# Side-chain changes in a minibinder for a Bacteroidales ABC transporter

The target is an ABC transporter from Bacteroidales, possibly a single domain of it.

Target sequence: MRYPFNLSEPLVIPRKKISTFVEAGLCIAYIWLCWDMLSERLVFWIPVGLFFYFLVKGIRHWHHVIRISEQGITTPKRKLLLWNKILYCRYVVVYGRYTHVELFLRTSQNYNETILLDDYFCNHRELRAAIAFYSRGKVELESKEEF

Starting binder sequence: LKEIVIKIIDIVLILADIIKKEIEKIEDKDEYDEAKIKSLIEQIEFLEYQKEKLTKNPLNEEEIMFILLKVFVNIKPVMSYLEELIYKKKRKKQ

The two are predicted to dock like this:
């Protein structure tokens, strides 16, 4: 399949919305199913705390998208990361029972940013082609596998 | 509690198998598609092992609660892969 990129229009990669809140929902289900064992113990606060952690995390990230444009790439932490500030970009496959893929960005400002691509509806071949196209070849995409 | 956990495992196994079979049908798989298939095989084996522990061993309620927790951790990747498949199918029909 050809990828019809246009320098005047960014590639927008939308976020998975249901999966963003799955962990919070599972915390509630766990508390409910195990209520008789949990309700009188101090360990009860662990799944309650986790529920709020996952809920807040989900609310903070609910509407994030990845935008790849001629100027650069948007990330969850920063709105725009310019191509000239990216030293290299690494596509990392992490194997396991939850196999996932990360886009690792090394910047000239002595910090790194990692985008978990599993949180997004991402066509990985399209993403890799888009980085090459929109960066005009100035950012090299490396591939790596982790276990 | 034990019977509920077994039913949850069975539901997740059915979903994981359906997702695996749908990904296997993709003609032009990328690295991630192949990695997801391997991941789903490991997930199915893990869930079958937990189900075997529940059926073959006399477990106290704390042990069953830990198994439920392990099973719940396994639901996140299954739901993530399912949401992705549904999205791709909707895009093809448009």
């Amino acid at each position: 399949m050809r990828y019809p990129f246009n320098l005047s229009e960014p590639l927008v990669i939308p976020r998975k919305k249901i999966s963003t809140f799955v962990e919070a929902g599972l915390c509630i289900a766990y508390i409910w199913l195990c209520w008789d064992m949990l309700s009188e113990r101090l360990v009860f606060w662990i799944p309650v705390g986790l529920f709020f952690y996952f809920l807040v995390k989900g609310i903070r990230h609910w509407h994030h998208v990845i935008r790849i444009s001629e100027q650069g790439i948007t990330t969850p932490k920063r709105k725009l990361l310019l191509w000239n500030k990216i030293l290299y970009c690494r596509y990392v496959v992490v194997y396991g029972r939850y196999t996932h893929v990360e886009l690792f960005l090394r910047t000239s400002q002595n910090y790194n940013e990692t985008i978990l691509l599993d949180d997004y509806f991402c066509n990985h071949r399209e993403l890799r082609a888009a980085i090459a196209f929109y960066s005009r070849g100035k950012v090299e995409l490396e591939s790596k596998e982790e276990f | 509690l034990k019977e509920i956990v077994i039913k949850i495992i069975d539901i997740v196994l059915i979903l994981a198998d359906i997702i695996k079979k749908e990904i296997e049908k993709i003609e032009d798989k990328d690295e991630y598609d192949e990695a997801k298939i391997k991941s789903l095989i490991e997930q199915i084996e893990f869930l079958e092992y937990q189900k075997e522990k529940l059926t073959k061993n006399p477990l106290n309620e704390e042990e069953i609660m830990f198994i439920l927790l392990k099973v719940f951790v396994n639901i996140k990747p299954v739901m993530s892969y399912l949401e992705e498949l549904i999205y791709k199918k909707k895009r093809k029909k448009q």

All structures and outcomes here come from building and evaluating computer models of the interface, and none is measured.

## The target's Arg97 and Lys16–Ser19 region

The first design has methionine in place of Gln43, on the binder's second helix, and predicted affinity is essentially unchanged. Glutamine lies against target Arg97 and hydrogen-bonds to its backbone, whereas methionine only grazes it. That bond appears dispensable, and the starting design remains the incumbent, the best so far.

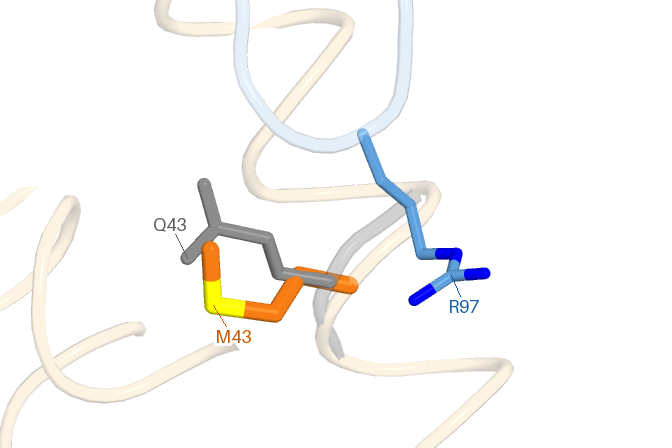
Methionine in place of Gln43 near target Arg97, with the old side chain gray, the new one orange and target residues blue. Only one of the repeated predictions is pictured each time, with dashes for its possible hydrogen bonds; the discussion ignores those that don't recur across predictions.

With isoleucine in place of Glu83, on the third helix, predicted affinity falls sharply. Both side chains touch target Lys16, Ile18 and Phe121, but only glutamate hydrogen-bonds to the backbone of Lys17, Ile18 and Ser19 and to the serine side chain. Backbone amides near the start of a helix are natural partners for a carboxylate, and a hydrocarbon probably leaves them unsatisfied.

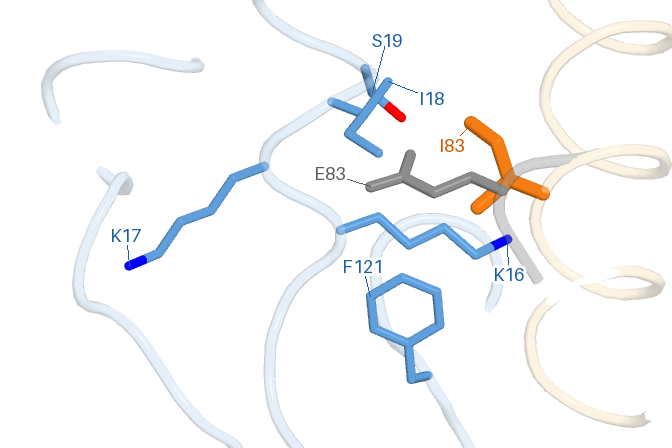
Isoleucine in place of Glu83, with target Lys16 to Ser19 and Phe121.

The next design combines glutamate in place of Asp30, methionine in place of Glu42, threonine in place of Gln43 and tyrosine in place of Glu83. It ranks far lower. Glu30 gains a backbone hydrogen bond to target His124 and Met42 meets target Gly96, while Thr43 loses contact. Tyr83, like isoleucine, keeps the packing but loses the hydrogen bonds, making it the likeliest cause.

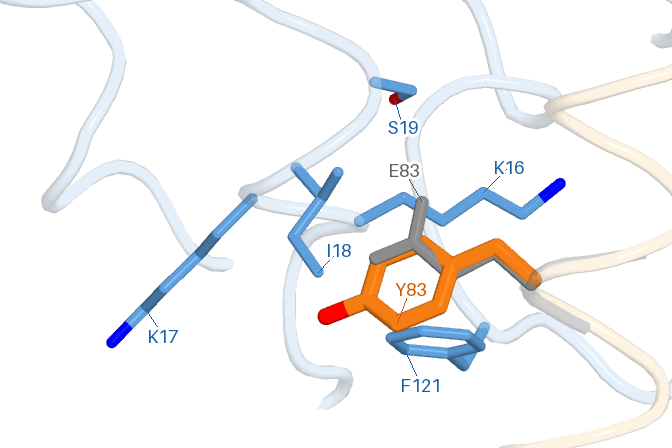
Tyrosine in place of Glu83, with target Lys16 to Ser19 and Phe121.

Tryptophan in place of Tyr87 leaves the modelled interaction about as strong as before. Either ring rests on target Phe121, so the larger surface seems to add little. The incumbent keeps its tyrosine.

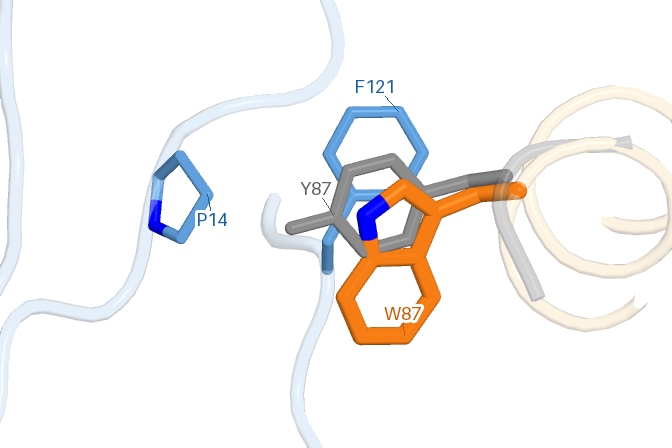
Tryptophan in place of Tyr87, with target Pro14 and Phe121.

## The third helix and the target face around Tyr30

Aspartate in place of Phe72 is predicted to destabilize the complex severely. The phenyl ring covers target Leu26, Ala29 and Tyr30. Aspartate gains a hydrogen bond to Tyr30 but no longer reaches Ala29, and that bond probably cannot repay the cost of putting a charge on a nonpolar surface.

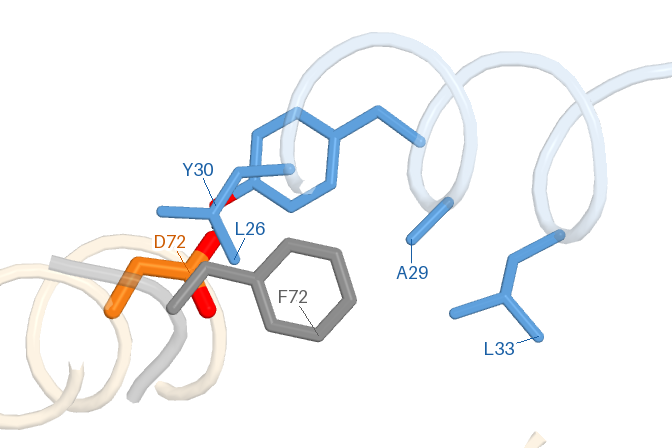
Aspartate in place of Phe72, with target Leu26, Ala29, Tyr30 and Leu33.

When valine in place of Glu42 joins tyrosine in place of Phe66, valine in place of Ser80 and serine in place of Glu83, the modelled interaction gets much weaker. Val42 settles against target Arg97, and Tyr66 stays peripheral. Val80 forfeits hydrogen bonding to target Lys16, and Ser83 retains only a contact with target Ile18. Serine is polar but seems too short to do glutamate's job, although its share of the loss is not isolated.

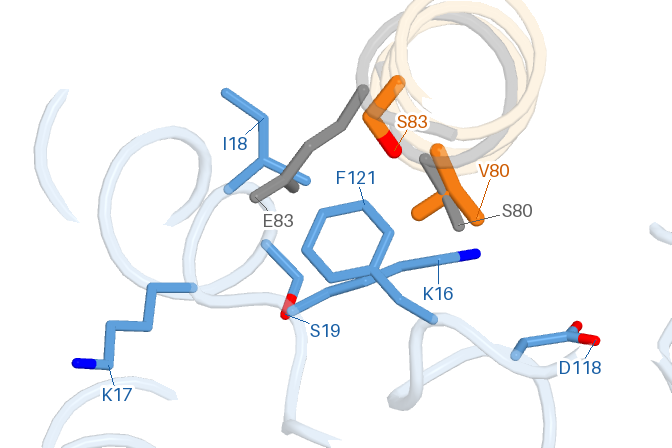
Serine in place of Glu83 and valine in place of Ser80, with target Lys16 to Ser19, Asp118 and Phe121.

Another design carries tyrosine in place of each of Phe46, Glu61 and Phe72, with isoleucine in place of Glu62. Predicted affinity falls steeply. Tyr46 and Tyr61 keep the contacts with target Arg97 and Met37, respectively, but Ile62 loses the salt bridge to target Arg41 and Tyr72 slips off target Ala29. The added hydroxyl at position 72 may suit this nonpolar patch poorly, though the mutations cannot be judged separately.

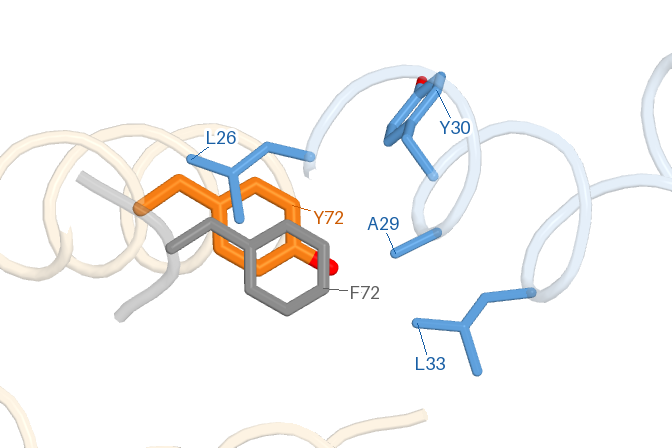
Tyrosine in place of Phe72, with target Leu26, Ala29, Tyr30 and Leu33.

With glutamine in place of Glu31, aspartate in place of Glu42, tyrosine in place of Leu68 and phenylalanine in place of Tyr87, the design ranks lower. Gln31 trades a salt bridge with target Arg128 for contact with Val93, Asp42 falls short of the target, and Phe87 still meets target Phe121. Tyr68 shifts from target Leu33 toward Leu26, bonding to its backbone, while binder Met65 loses target Cys34. The bulkier ring may disturb the fit between the helices.

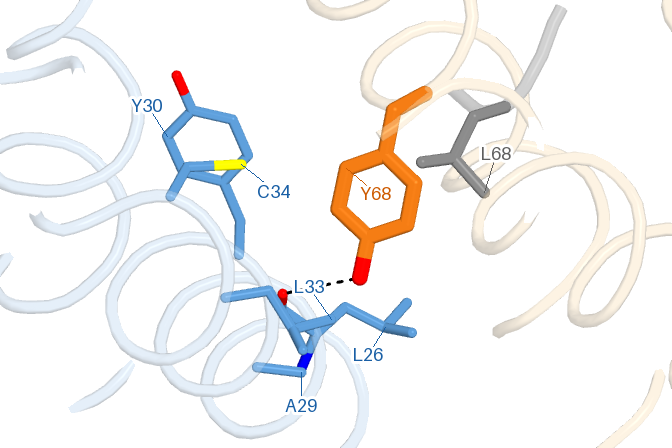
Tyrosine in place of Leu68, with target Leu26, Ala29, Tyr30, Leu33 and Cys34.

## The target's Tyr95–Thr99 loop and its surroundings

Asparagine in place of Ile8, leucine in place of Tyr32, arginine in place of Glu62 and lysine in place of Pro77 are together predicted to destabilize the complex greatly. Position 8 stays marginal, and Lys77 gains bonds to target Thr99 and Asp118. However, Leu32 keeps only target Val101, giving up His124 and the hydrogen bond to Asp118. Arg62 loses the pairing with target Arg41, as expected of a like charge. Either loss could contribute.

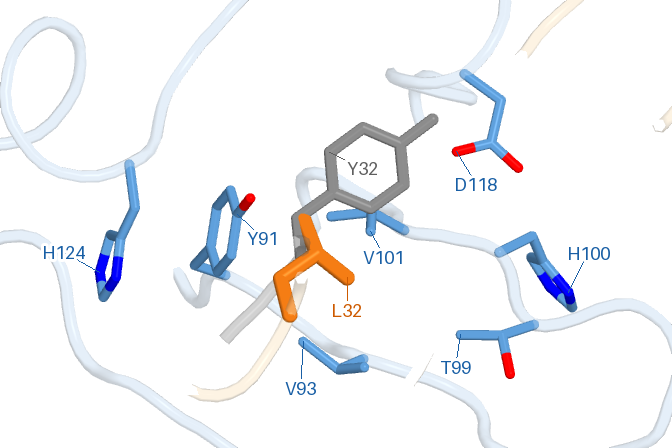
Leucine in place of Tyr32, with target residues including Val101, Asp118 and His124.

With histidine in place of Pro77 alone, predicted affinity rises, and this design becomes the incumbent. Both residues lie against target Tyr98, which binder Gln43 now also reaches, while binder Lys76 loses its bonds to target Ser19 and Glu23. The contacts do not clearly explain the gain. Histidine may offer Tyr98 a better ring partner, and removing proline may relax the third helix.

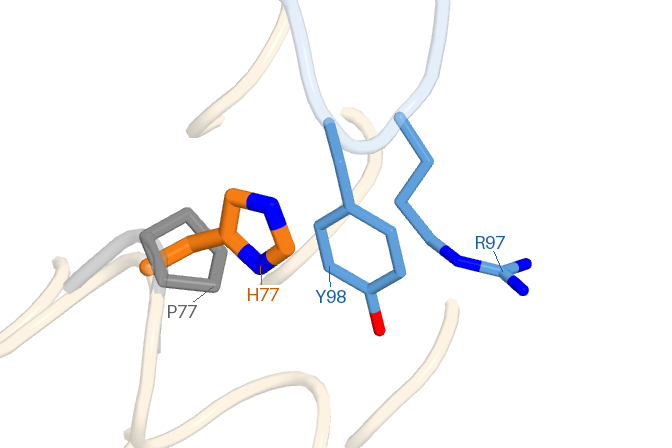
Histidine in place of Pro77, with target Arg97 and Tyr98.

Tyrosine in place of Lys38, on the second helix, makes no appreciable difference to predicted affinity. The ring reaches target Tyr95 and Gly96, where lysine has no lasting partner, but binder Tyr32 loses its hydrogen bond to target Asp118. Gains and losses may cancel, and the mutation is not retained.

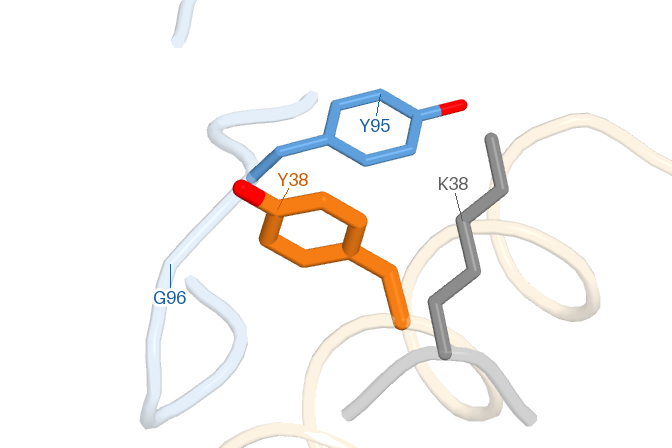
Tyrosine in place of Lys38, with target Tyr95 and Gly96.

## The target's Asn123–Arg125 patch and the Tyr98 contact

The following design has glutamate in place of Asp30, proline in place of Glu31, aspartate in place of Glu62 and phenylalanine in place of Lys88. The modelled interaction gets stronger, and all four mutations join His77 in the new incumbent.

In the binder's loop, Asp30 merely touches target Arg125. The longer glutamate forms a salt bridge with it, hydrogen-bonds to the backbone of His124 and Arg125, and reaches Asn123. Pro31 gives up the salt bridge to target Arg128 but removes a like charge near Glu145. Asp62 restores the pairing with target Arg41, which the previous incumbent lacks, and Phe88 covers target Phe121 and Cys122, which lysine leaves unused. Each change could help, but none is tested alone.

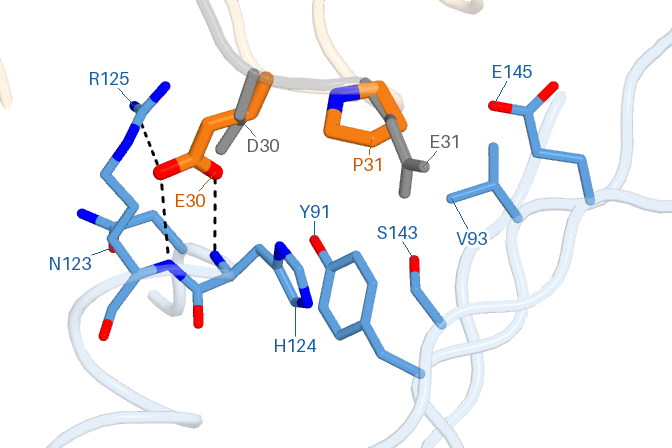
Glutamate in place of Asp30 and proline in place of Glu31, with target residues including Asn123, His124, Arg125 and Glu145.

Methionine in place of Val73 is predicted to destabilize the complex. Valine sits snugly against target Tyr98, whereas methionine only brushes it. A compact side chain seems to fit here better than a long, flexible one.

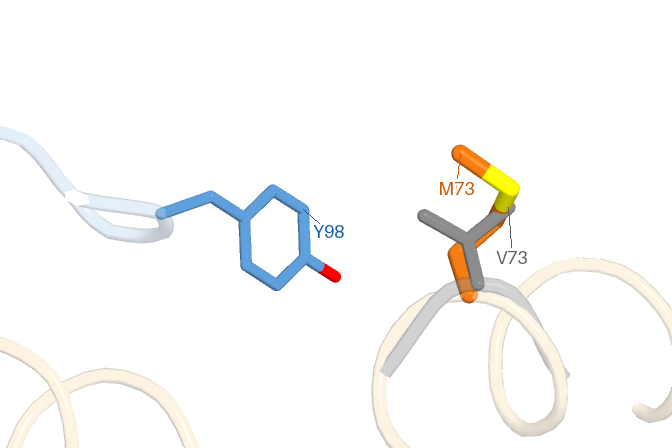
Methionine in place of Val73, with target Tyr98.

Predicted affinity falls with leucine in place of Glu30, arginine in place of Lys38, glutamate in place of Gln43 and methionine in place of Phe46. Leu30 still touches target His124 and Arg125, but its side chain can form neither hydrogen bonds nor a salt bridge. Arg38 keeps the contact lysine now makes with target Tyr95, while Glu43 and Met46 both let go of target Arg97. The cost may be shared between the two sites.

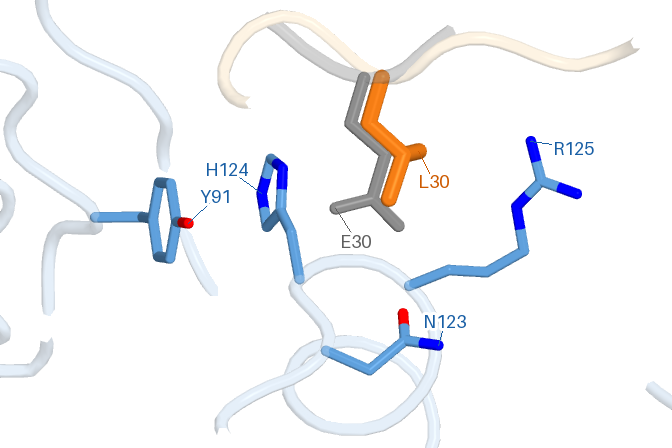
Leucine in place of Glu30, with target Tyr91, Asn123, His124 and Arg125.

A design with aspartate in place of Glu30, isoleucine in place of Gln43, asparagine in place of Lys56 and methionine in place of Phe72 ranks lower. Asp30 touches only target His124 and loses the polar bonds, suggesting that reach matters as well as charge. Ile43 stays against target Arg97 without the hydrogen bond, position 56 remains outside the interface, and Met72 preserves phenylalanine's contacts. The reversion at position 30 is a plausible but unproven cause.

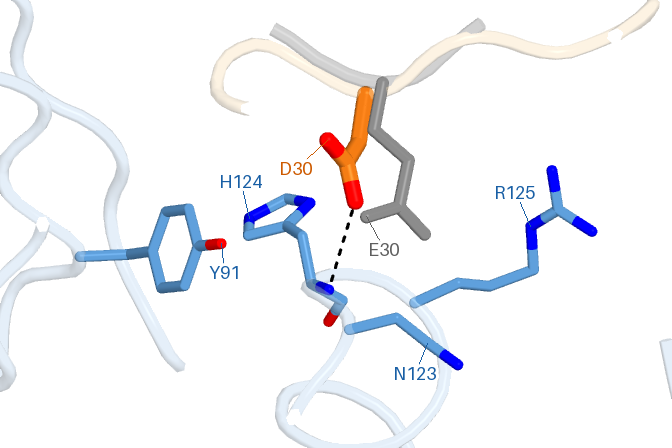
Aspartate in place of Glu30, with target Tyr91, Asn123, His124 and Arg125.

## Contacts at the target's Met37 and Asp118

Aspartate in place of Glu61, on the third helix, leaves predicted affinity level, so the incumbent stands. Both acids rest against target Met37, a contact apparently indifferent to the shortening.

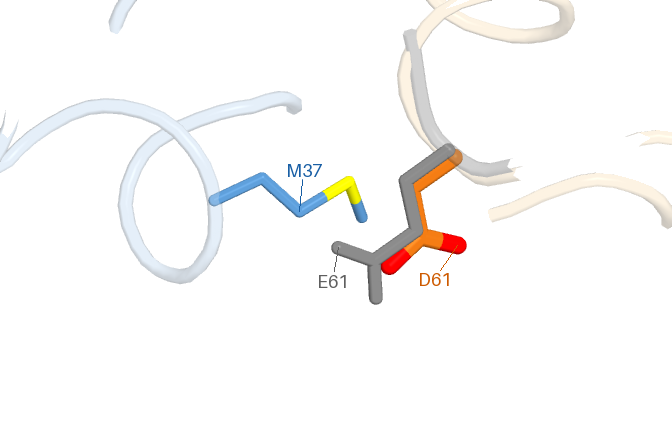
Aspartate in place of Glu61, with target Met37.

With asparagine in place of Pro31, phenylalanine in place of Tyr32, valine in place of Glu61 and tryptophan in place of Leu68, the modelled interaction gets far weaker. Asn31 remains peripheral, and Val61 moves from target Met37 to Leu38. Phe32, lacking a hydroxyl, loses the bond to target Asp118 and swings from Val93, His100 and Val101 toward Tyr91 and His124. Trp68 abandons target Leu33 for Leu26, as tyrosine does. Both displaced rings are suspects.

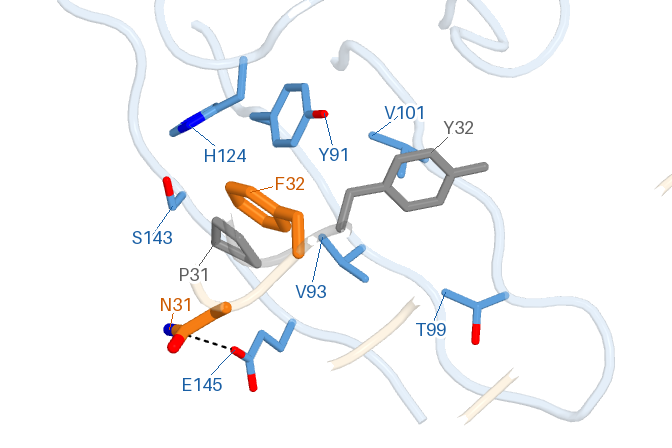
Phenylalanine in place of Tyr32 and asparagine in place of Pro31, with target residues including Tyr91, Val93, Val101, His124 and Glu145.

The design with arginine in place of Tyr32 ranks about level with the incumbent and is not adopted. Arginine keeps target Val101 and replaces the hydrogen bond to Asp118 with a salt bridge. That pairing may offset the lost packing and the nearby like charge of target Lys16.

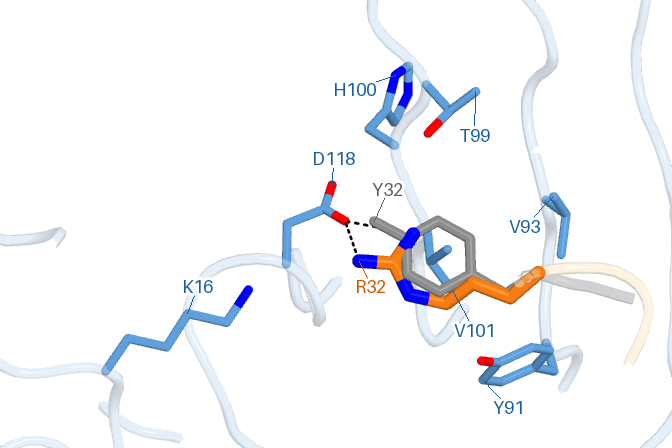
Arginine in place of Tyr32, with target residues including Lys16, Val101 and Asp118.

## What the target asks of a binder

The best design overall carries Glu30, Pro31, Asp62, His77 and Phe88. It ranks higher than the starting design, and its interface is predicted with confidence.

Final binder sequence: LKEIVIKIIDIVLILADIIKKEIEKIEDKEPYDEAKIKSLIEQIEFLEYQKEKLTKNPLNEDEIMFILLKVFVNIKHVMSYLEELIYFKKRKKQ

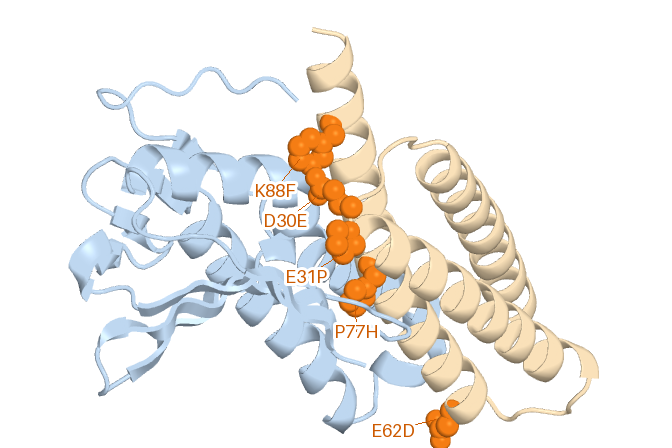
The final complex, with the target pale blue, the binder pale orange and side chains that differ from the start as orange spheres.

The predictions favor a nonpolar center flanked by well-placed polar side chains. Binder Met65, Leu68 and Phe72 cover the target helix from Leu26 to Leu38. Position 72 is best kept hydrophobic and uncharged, and designs with aromatic rings at position 68 rank lower, though always alongside other mutations. At the target's Lys17–Ser19 backbone, the models favor glutamate at binder position 83, and every replacement tried belongs to a design ranking far lower.

Beside target Tyr98, the predictions prefer compact valine to methionine at binder position 73, and histidine to proline at 77. Position 32 appears to suit a long hydrogen-bond donor, tyrosine or arginine, that reaches target Asp118. With less certainty, because they arrive together, the models favor glutamate at 30 for target Arg125, proline at 31, aspartate at 62 for target Arg41 and phenylalanine at 88 for target Phe121. Positions 38, 43, 61 and 87 tolerate the single mutations tried. The main thing to avoid is mismatched chemistry: a charge on the nonpolar face, or a hydrocarbon where the target's backbone needs a hydrogen-bond partner.